The target is the DUF2226 domain-containing protein from Methanothermobacter, and its binding site poses a mixed chemical problem. Much of the surface is greasy, built from leucine, isoleucine, valine and methionine side chains on helices and strands, and it rewards a binder that covers it with greasy side chains of its own. Scattered around that surface are charged residues of both signs, which punish a careless charge and reward a well-placed one. The binder is a small protein of 93 residues. Every structure and every change in binding described here was computed, not measured, and whether any of these designs binds in reality is unknown.

Target sequence: MYMVVVFRGGPHRFHEFEEFVDDAGGLVIRKDVFSVNRGSYFLRNELRVLCVVPEAEEEKLKRTARRIKGEVERVSPGPETSEILMACLEVYDTLASTESWIEGEDLPFEGKVLERMVETELLESRKQGGSTQYRLKRD

Starting binder sequence: HRKKYKRSSRFKAFLKKLGGVGSAIFGEDEEEPSDKAKALIDAFMEAYDESEEFREEFDRLMEENKGKSLRTIIKLALKLLITYLLDKFLFGN

Structure prediction before any mutation:
Amino acid sequence: MYMVVVFRGGPHRFHEFEEFVDDAGGLVIRKDVFSVNRGSYFLRNELRVLCVVPEAEEEKLKRTARRIKGEVERVSPGPETSEILMACLEVYDTLASTESWIEGEDLPFEGKVLERMVETELLESRKQGGSTQYRLKRD
Amino acid sequence: HRKKYKRSSRFKAFLKKLGGVGSAIFGEDEEEPSDKAKALIDAFMEAYDESEEFREEFDRLMEENKGKSLRTIIKLALKLLITYLLDKFLFGN
Repeated sequence: MYMVVVFRGGPHRFHEFEEFVDDAGGLVIRKDVFSVNRGSYFLRNELRVLCVVPEAEEEKLKRTARRIKGEVERVSPGPETSEILMACLEVYDTLASTESWIEGEDLPFEGKVLERMVETELLESRKQGGSTQYRLKRD
Repeated sequence: HRKKYKRSSRFKAFLKKLGGVGSAIFGEDEEEPSDKAKALIDAFMEAYDESEEFREEFDRLMEENKGKSLRTIIKLALKLLITYLLDKFLFGN
């Protein structure tokens, strides 16, 4: 299960937050940068960053944000948008699978479906010890 | 007039490939696509039909990533759709 969050903070050490999101299996969707007047004639950049992150990571995400002087707010899109978003993330997560060769019998797909996926160049296959193994085709 | 916009042959070909991947992932019979696979396809069609920005970004993504795997193309297109779907919340604050 995923949640949608908005990060707000300065750009200093933001790469630490971005790295955490990637490591947690999330996505940084959009980063907006805008200038704010912090008193004197100097302008400071502020970030507003839209992310999708697993719900289980919420407390770690909040701690990571606080460590870099930022904050996160969880937001809820409407139910129709959430349904489509979850479908997108399910496909995205499947396509981000490990690069290991997997036995066809260990995959949750029928053999004819696996061969169609090979034909479309989504998967590649090899023969190993009398069985067929599959993995996601590399660039 | 919305009827002036045509879906490109490149976009139509992408939708067919996405449909095949969606059917495989959502565990469906190829003759009866799931509600999830259909919703995803419909969301892409709606975004393409309604947003010039989405069309332009999709065409650019396809051109810049010519020759890359279907996996890569679908991942980038999904990120674009997610961005389109969630953009309202950034502007609503």

In the starting model, the binder's long helix 4 lay across the target's C88, V91, Y92 and L95 and reached the strand residues I29 and L50. Helix 1 covered V91, T94, M117 and L122. At the edges, the binder's K36 paired with the target's E90, and its D87 with the target's R30. This design was the first template, the version against which each mutant was compared.

The first mutant carried two swaps, S69→R and L90→A. S69, in the loop just before helix 4, hydrogen-bonded to the target's D139 through both its backbone and its side chain, while L90, near the end of helix 4, packed against L50. The binder bearing both swaps was predicted to stick to the target worse than the template, which stayed as it was. R69 now sat close to the target's R138, and A90 had no lasting contact, although the binder's F91 picked up L50. Repulsion between two positive charges may have contributed, but the pair can't be separated.

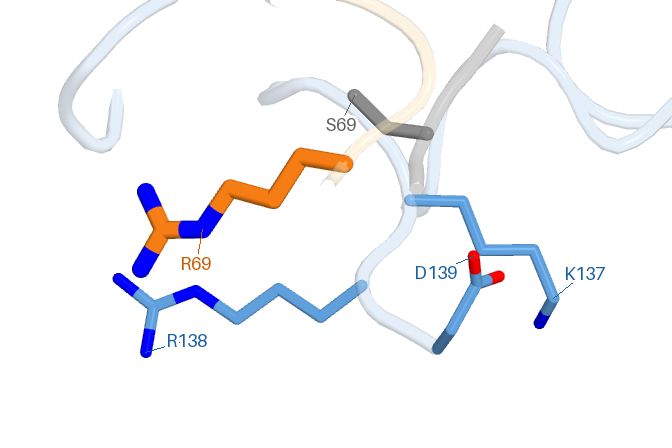
S69→R in close-up, with the old side chain in gray, the new one in orange and the target's K137, R138 and D139 in blue. In every panel, a dashed line is a polar contact in that particular model; the text goes by what most predictions agree on, which may be fewer bonds.

The next mutant combined K75→G and F89→S, both on helix 4. K75 lay against the target's Y92 and L95, and F89 against S76 and P77. The complex with this variant was modelled as binding less tightly than the template, so neither swap was kept. G75 only grazed Y92. S89 hydrogen-bonded to the backbone of P77 and touched P77 and T81. A plausible reason is lost side-chain coverage, since both replacements are much smaller.

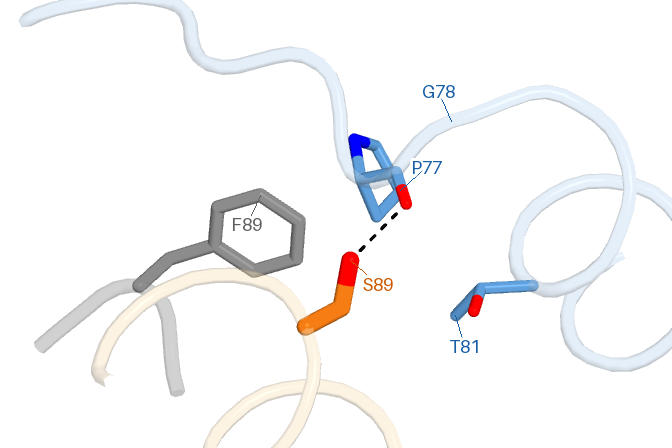
F89→S near the target's P77, G78 and T81, with the old binder laid onto the new pose.

Then came L70→F with L78→Q. L70, at the start of helix 4, packed on the target's L122; L78, further along, packed on C88, V91 and Y92. The predicted outcome of the two swaps was a large loss of binding, and the template was unchanged. The model did not settle on a trustworthy arrangement, so there are no new contacts to interpret. Placing polar glutamine among greasy neighbors is a reasonable suspect, but only a suspect.

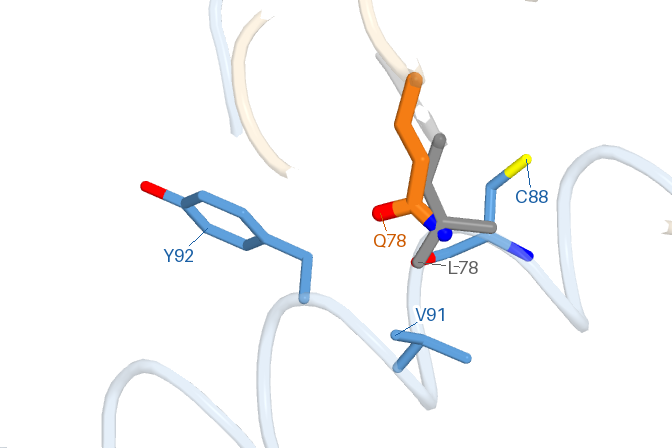
L78→Q beside the target's C88, V91 and Y92.

Another pair was E28→K and T83→D. E28, in the loop after helix 1, had no lasting contact with the target, and T83, in the middle of helix 4, packed on I29. When you put both swaps into the binder, predicted affinity for the target rose, and the double mutant became the new template. K28 still touched nothing steadily, whereas D83 kept I29 and added a salt bridge with the target's R30. That pairing of opposite charges probably helped, though E28→K came along with it.

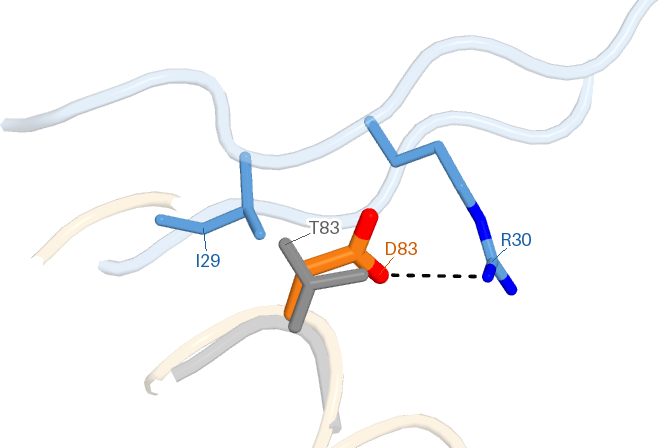
T83→D facing the target's I29 and R30.

Helix 1 was next, with S23→A and I25→V. S23 had no steady partner, while I25 packed on the target's V91 and T94. Now, when it came to this pair, predicted binding stayed about where it was, and the template was not replaced. V25 kept both of I25's contacts and A23 merely brushed R116. The likely reason is that both swaps were small and the greasy contact survived.

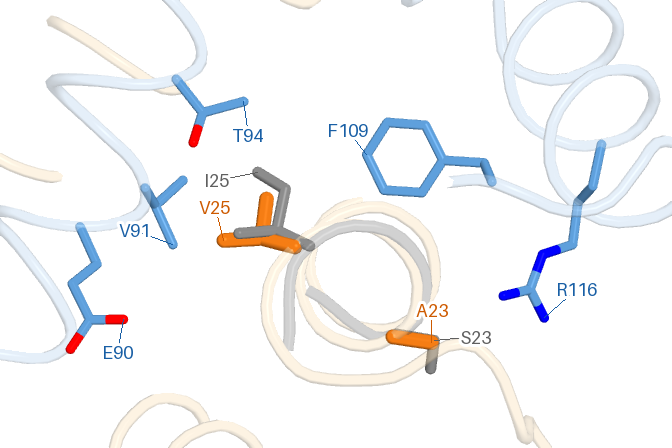
S23→A and I25→V, with the target's E90, V91, T94, F109 and R116.

A single swap followed, K68→Y, in the loop leading to helix 4, where K68 packed on the target's D139. The binder bearing Y68 was predicted to stick worse than the template, and K68 was retained. Y68 only skimmed D139, and elsewhere the binder's L81 lost its contact with C88. Tyrosine lacks lysine's positive charge, which probably suited the negative D139 better.

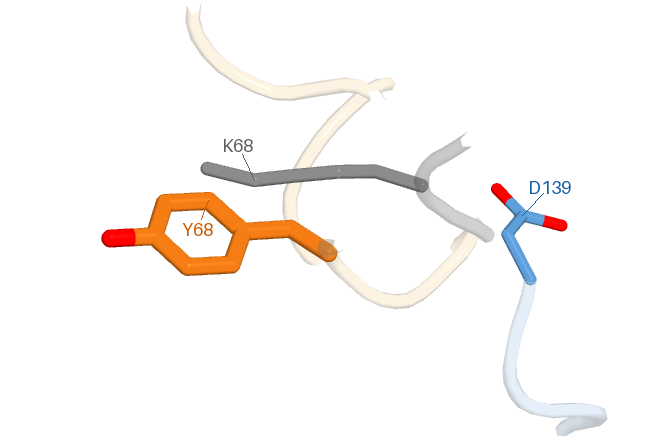
K68→Y next to the target's D139.

The K17→R mutant changed helix 1 at a spot where K17 made only glancing contact with the target's T120. The complex with this variant was computed to bind less tightly than the template, so K17 stayed. R17 brushed T120 and E121. Both side chains are positively charged, and the contacts don't explain the loss.

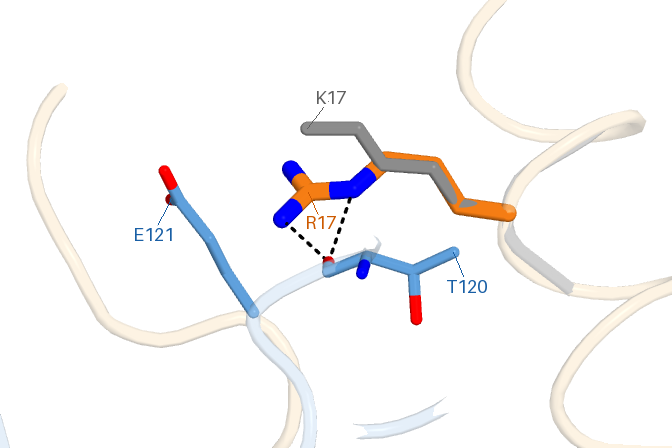
K17→R near the target's T120 and E121.

The same position changed again in a mutant with K17→Q and I82→V. K17 still just grazed T120, while I82, on helix 4, packed on the target's I29, L85 and C88. The expected outcome was a large loss of binding, and the template held. No reliable arrangement emerged, so the contacts can't say why. Valine is only slightly smaller than isoleucine, and neither swap can be singled out.

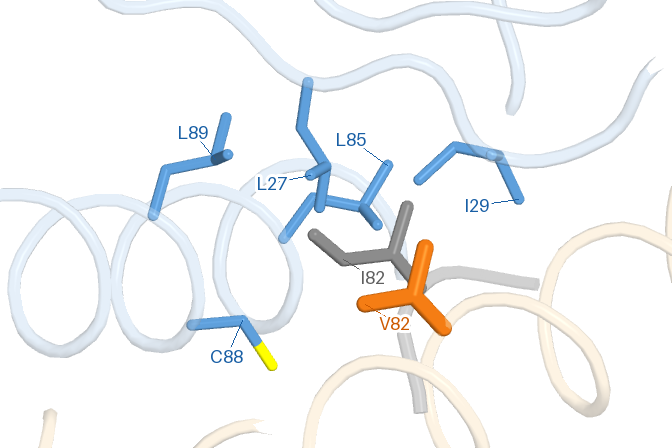
I82→V among the target's L27, I29, L85, C88 and L89.

The next mutant paired E30→R with I74→N. E30, in the loop after helix 1, had no steady contact, and I74, on helix 4, packed on the target's L95. When you put these two swaps in, predicted affinity fell sharply, and both were dropped. R30 of the binder still touched nothing steadily, and N74 still lay against L95. Polar asparagine is a poorer match for leucine, but the contacts alone don't account for so large a drop.

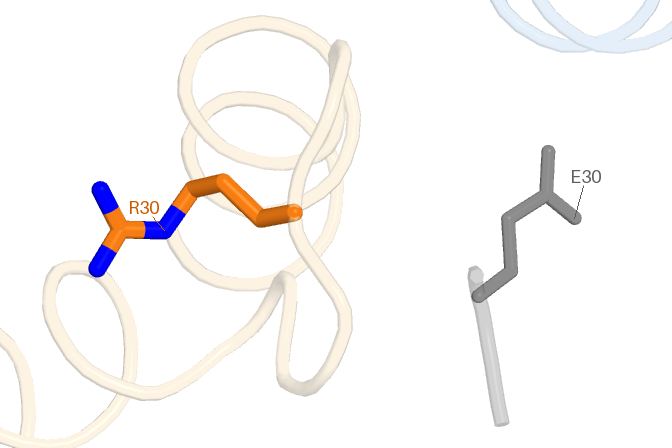
E30→R, with the old binder laid onto the new pose and no target residue close enough to be drawn.

S69 changed again in a mutant with S69→L and L85→T. S69 still held D139 with backbone and side-chain hydrogen bonds, and L85, on helix 4, packed on the target's I84. Now, when it came to this pair, predicted binding got much worse, and the template stood. L69 packed on R138 and D139 without those hydrogen bonds, T85 touched T81 instead of I84, and the binder's T72 also lost its hydrogen bond to D139. Leucine's side chain can't hydrogen-bond, which may be part of the answer.

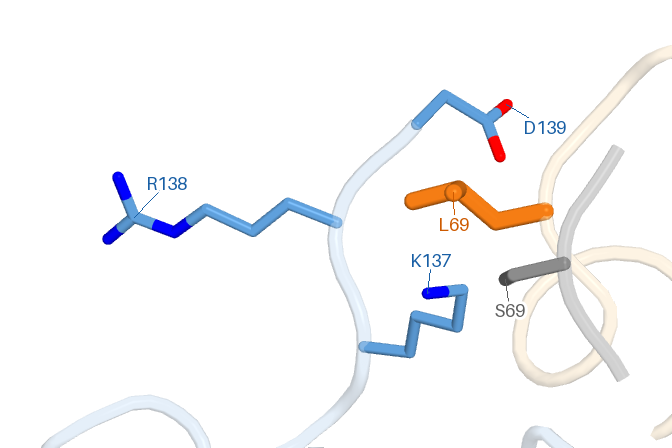
S69→L with the target's K137, R138 and D139.

Another mutant carried F26→Y and R71→V. F26, in the loop after helix 1, packed on the target's A87, E90 and V91. R71, on helix 4, hydrogen-bonded to the backbone of L95 and packed on L95 and L136. The binder bearing both swaps was predicted to stick far worse than the template, which remained in place. Y26 gained hydrogen bonds to E90 and to the backbone of A87, but V71 kept only L136. Valine's side chain can't replace arginine's hydrogen bond, a possible reason that leaves the share of F26→Y unknown.

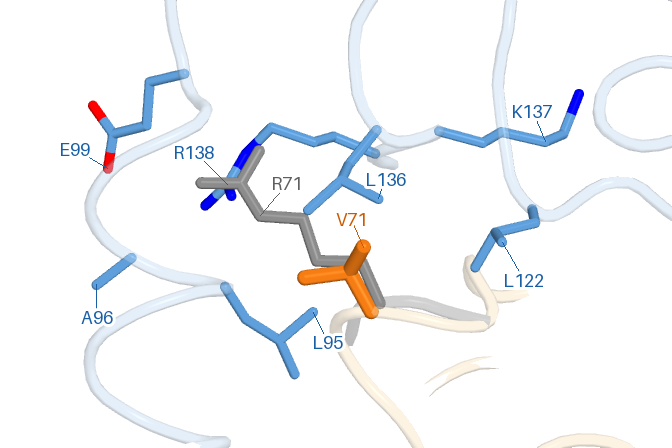
R71→V with the target's L95, A96, E99, L122, L136, K137 and R138.

The D83→T mutant put threonine back at 83 while leaving K28 in place. D83 had been packing on I29 and R30 and forming a salt bridge with R30. The complex with this variant was modelled as binding less tightly than the template, so D83 stayed. T83 touched only I29. This single swap suggests that aspartate itself helped, most likely through its charge opposite R30.

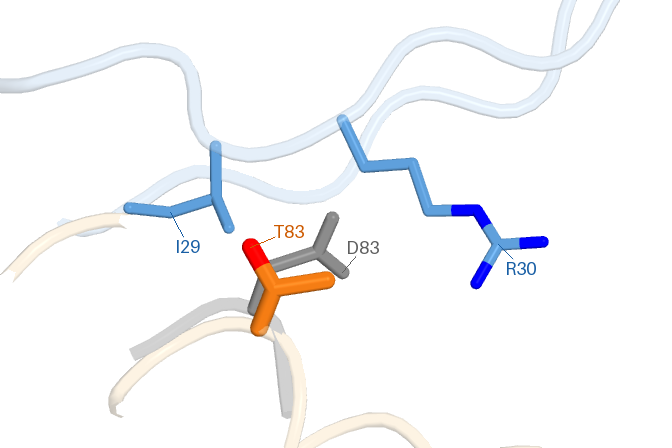
D83→T beside the target's I29 and R30.

A24→F and F89→A came next, together. A24, on helix 1, packed on the target's M117, and F89 packed on S76 and P77. The predicted outcome was a gain in binding, and both swaps entered the template. F24 reached L107, L123 and L136, while A89 touched P77 and T81. The larger greasy side chain at 24 probably covered more of the greasy surface, but the two swaps were not tested apart.

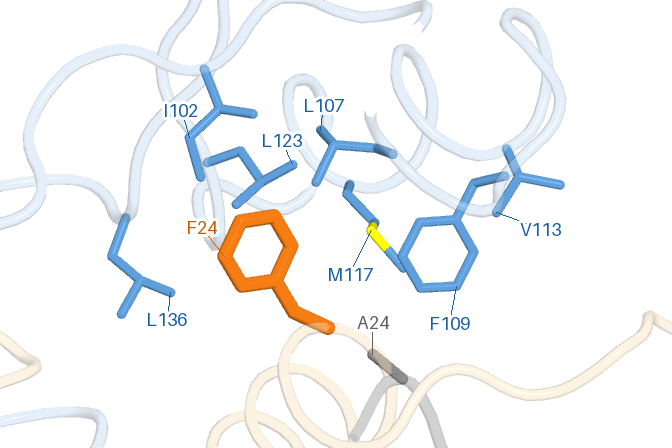
A24→F with the target's I102, L107, F109, V113, M117, L123 and L136.

I25→V then returned, this time alone and beside F24. I25 was packing on the target's V91, T94 and L95. When you put this swap into the binder, predicted affinity rose, and V25 joined the template. V25 packed on E90, V91 and T94, the binder's V21 took up L95, and F24 now met M117 and L122. Perhaps the slimmer valine left its neighbors more room.

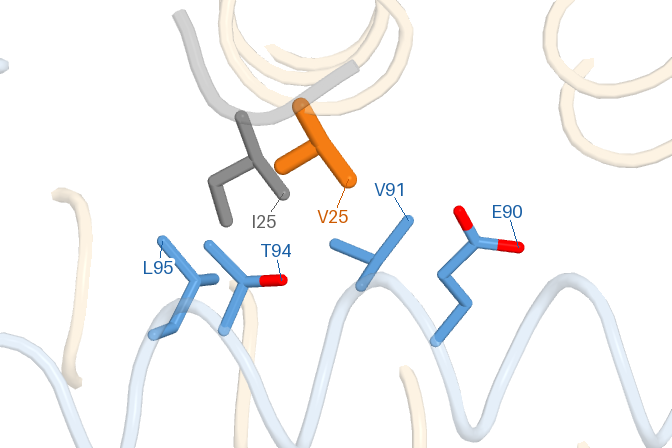
I25→V with the target's E90, V91, T94 and L95.

Two helix 4 positions changed in the mutant with L86→I and A89→V. L86 packed on the target's V4, L50 and P77, and A89 on P77 and T81. Now, when it came to this pair, predicted binding got worse, and the template kept L86 and A89. I86 lost P77, V89 lost T81, and the binder's L90 and F91 gave up contacts with P77 and R48. The new side chains are greasy too, so shape may matter here more than polarity.

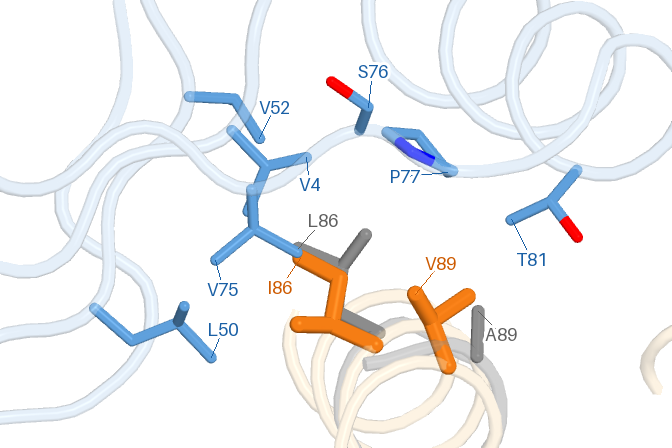
L86→I and A89→V with the target's V4, L50, V52, V75, S76, P77 and T81.

On helix 1, G20→V was combined with S23→A. G20 barely met the target's M117 and L122, and S23 barely met F109. The binder bearing both swaps was predicted to stick better than the template and replaced it. V20 packed on M117 and T120, while A23 made only light contact with F109 and M117. The added greasy side chain at 20 is the likelier contributor, though the pair was not split.

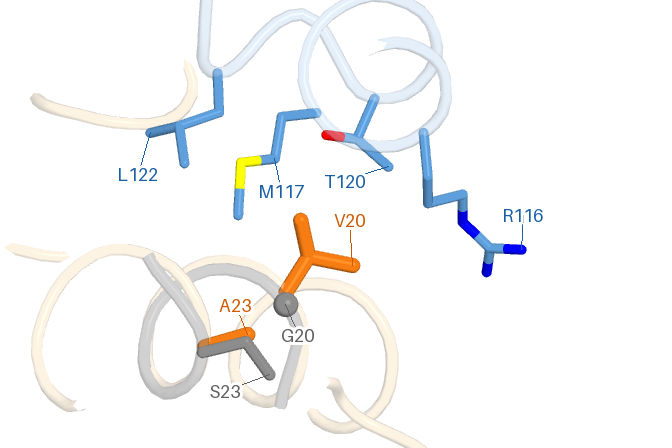
G20→V and S23→A with the target's R116, M117, T120 and L122.

L86→R tested position 86 by itself. As before, L86 packed on V4, L50 and P77. The complex with this variant was computed to bind far less tightly than the template, and L86 remained. R86 packed on L50 and R30, with its positive charge close to that of R30, and the binder's D83 lost its packing on I29 and R30. Repulsion between like charges is a likely cause.

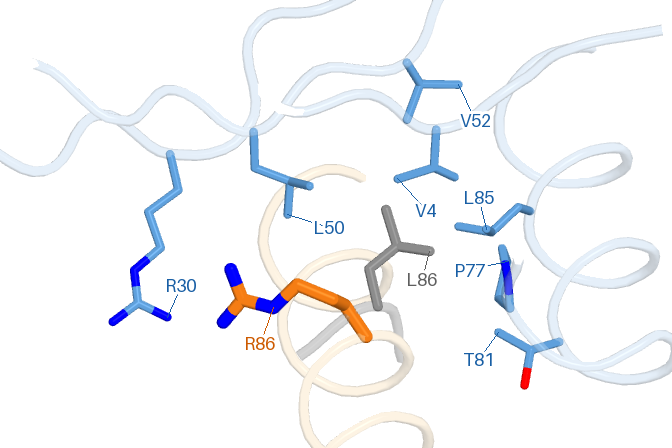
L86→R with the target's V4, R30, L50, V52, P77, T81 and L85.

One more pair, R71→K and L90→F, changed helix 4. R71 hydrogen-bonded to the backbone of L95 and packed on L95 and L136, and L90 packed on V75 and P77. The predicted outcome was a large loss of binding, and neither swap was adopted. K71 kept L95 and formed a salt bridge with the target's E99 but lost the hydrogen bond and L136. F90 touched V75, S76 and P77. The lost contacts at 71 may matter, but the share of each swap is unknown.

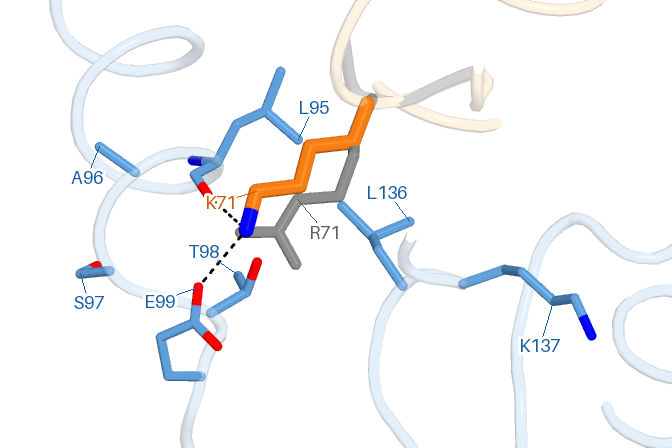
R71→K with the target's L95, A96, S97, T98, E99, L136 and K137.

The best design overall was therefore the template that held V20 and A23. It differed from the start by G20→V, S23→A, A24→F, I25→V, E28→K, T83→D and F89→A, and its predicted binding was far better than the starting design's.

Final binder sequence: HRKKYKRSSRFKAFLKKLGVVGAFVFGKDEEEPSDKAKALIDAFMEAYDESEEFREEFDRLMEENKGKSLRTIIKLALKLLIDYLLDKALFGN

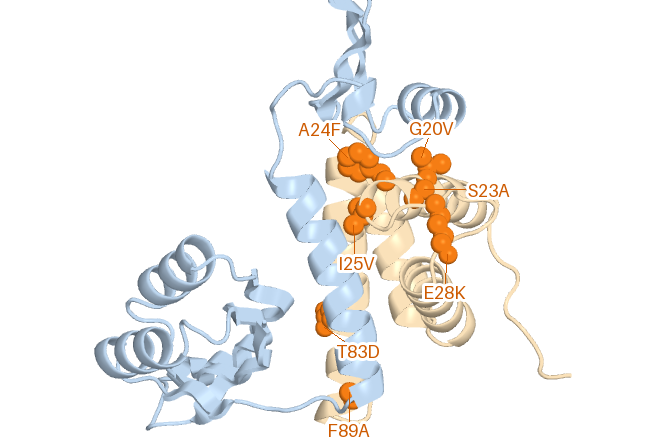
The whole final complex, with the target in pale blue, the binder in pale orange and the side chains that differ from the start as orange spheres.

What does this target want from a binder? The predictions favor a greasy helix 1 set against V91, T94, M117 and L122: valine at 20, phenylalanine at 24 and valine at 25. Only valine 25 gained on its own, and only once F24 was present; alongside S23→A in the earlier template it made no real difference. V20 and F24 each arrived with a partner, so their individual credit is uncertain.

On helix 4, the predictions favor leucine at 86, over V4, L50 and P77. Arginine there was costly by itself, and isoleucine lost in company with A89→V. Aspartate at 83 is the best-supported charged choice, because it sits opposite R30 and reverting it alone weakened predicted binding. At 89, small alanine was part of a gain, while serine and valine were each part of a loss.

Around D139 and L95, the predictions favor keeping what was there: lysine at 68, serine at 69 and arginine at 71. Only the lysine was tested alone; both replacements at 69 and both at 71 lost, always alongside another swap. Lysine at 17 is also worth keeping, though its contacts don't show why.

Above all, avoid positive charge beside R30, and be wary of it near R138. Be cautious, too, about polar side chains facing C88, V91, Y92 and L95, where the swaps to glutamine at 78 and asparagine at 74 each belonged to a pair that lost heavily.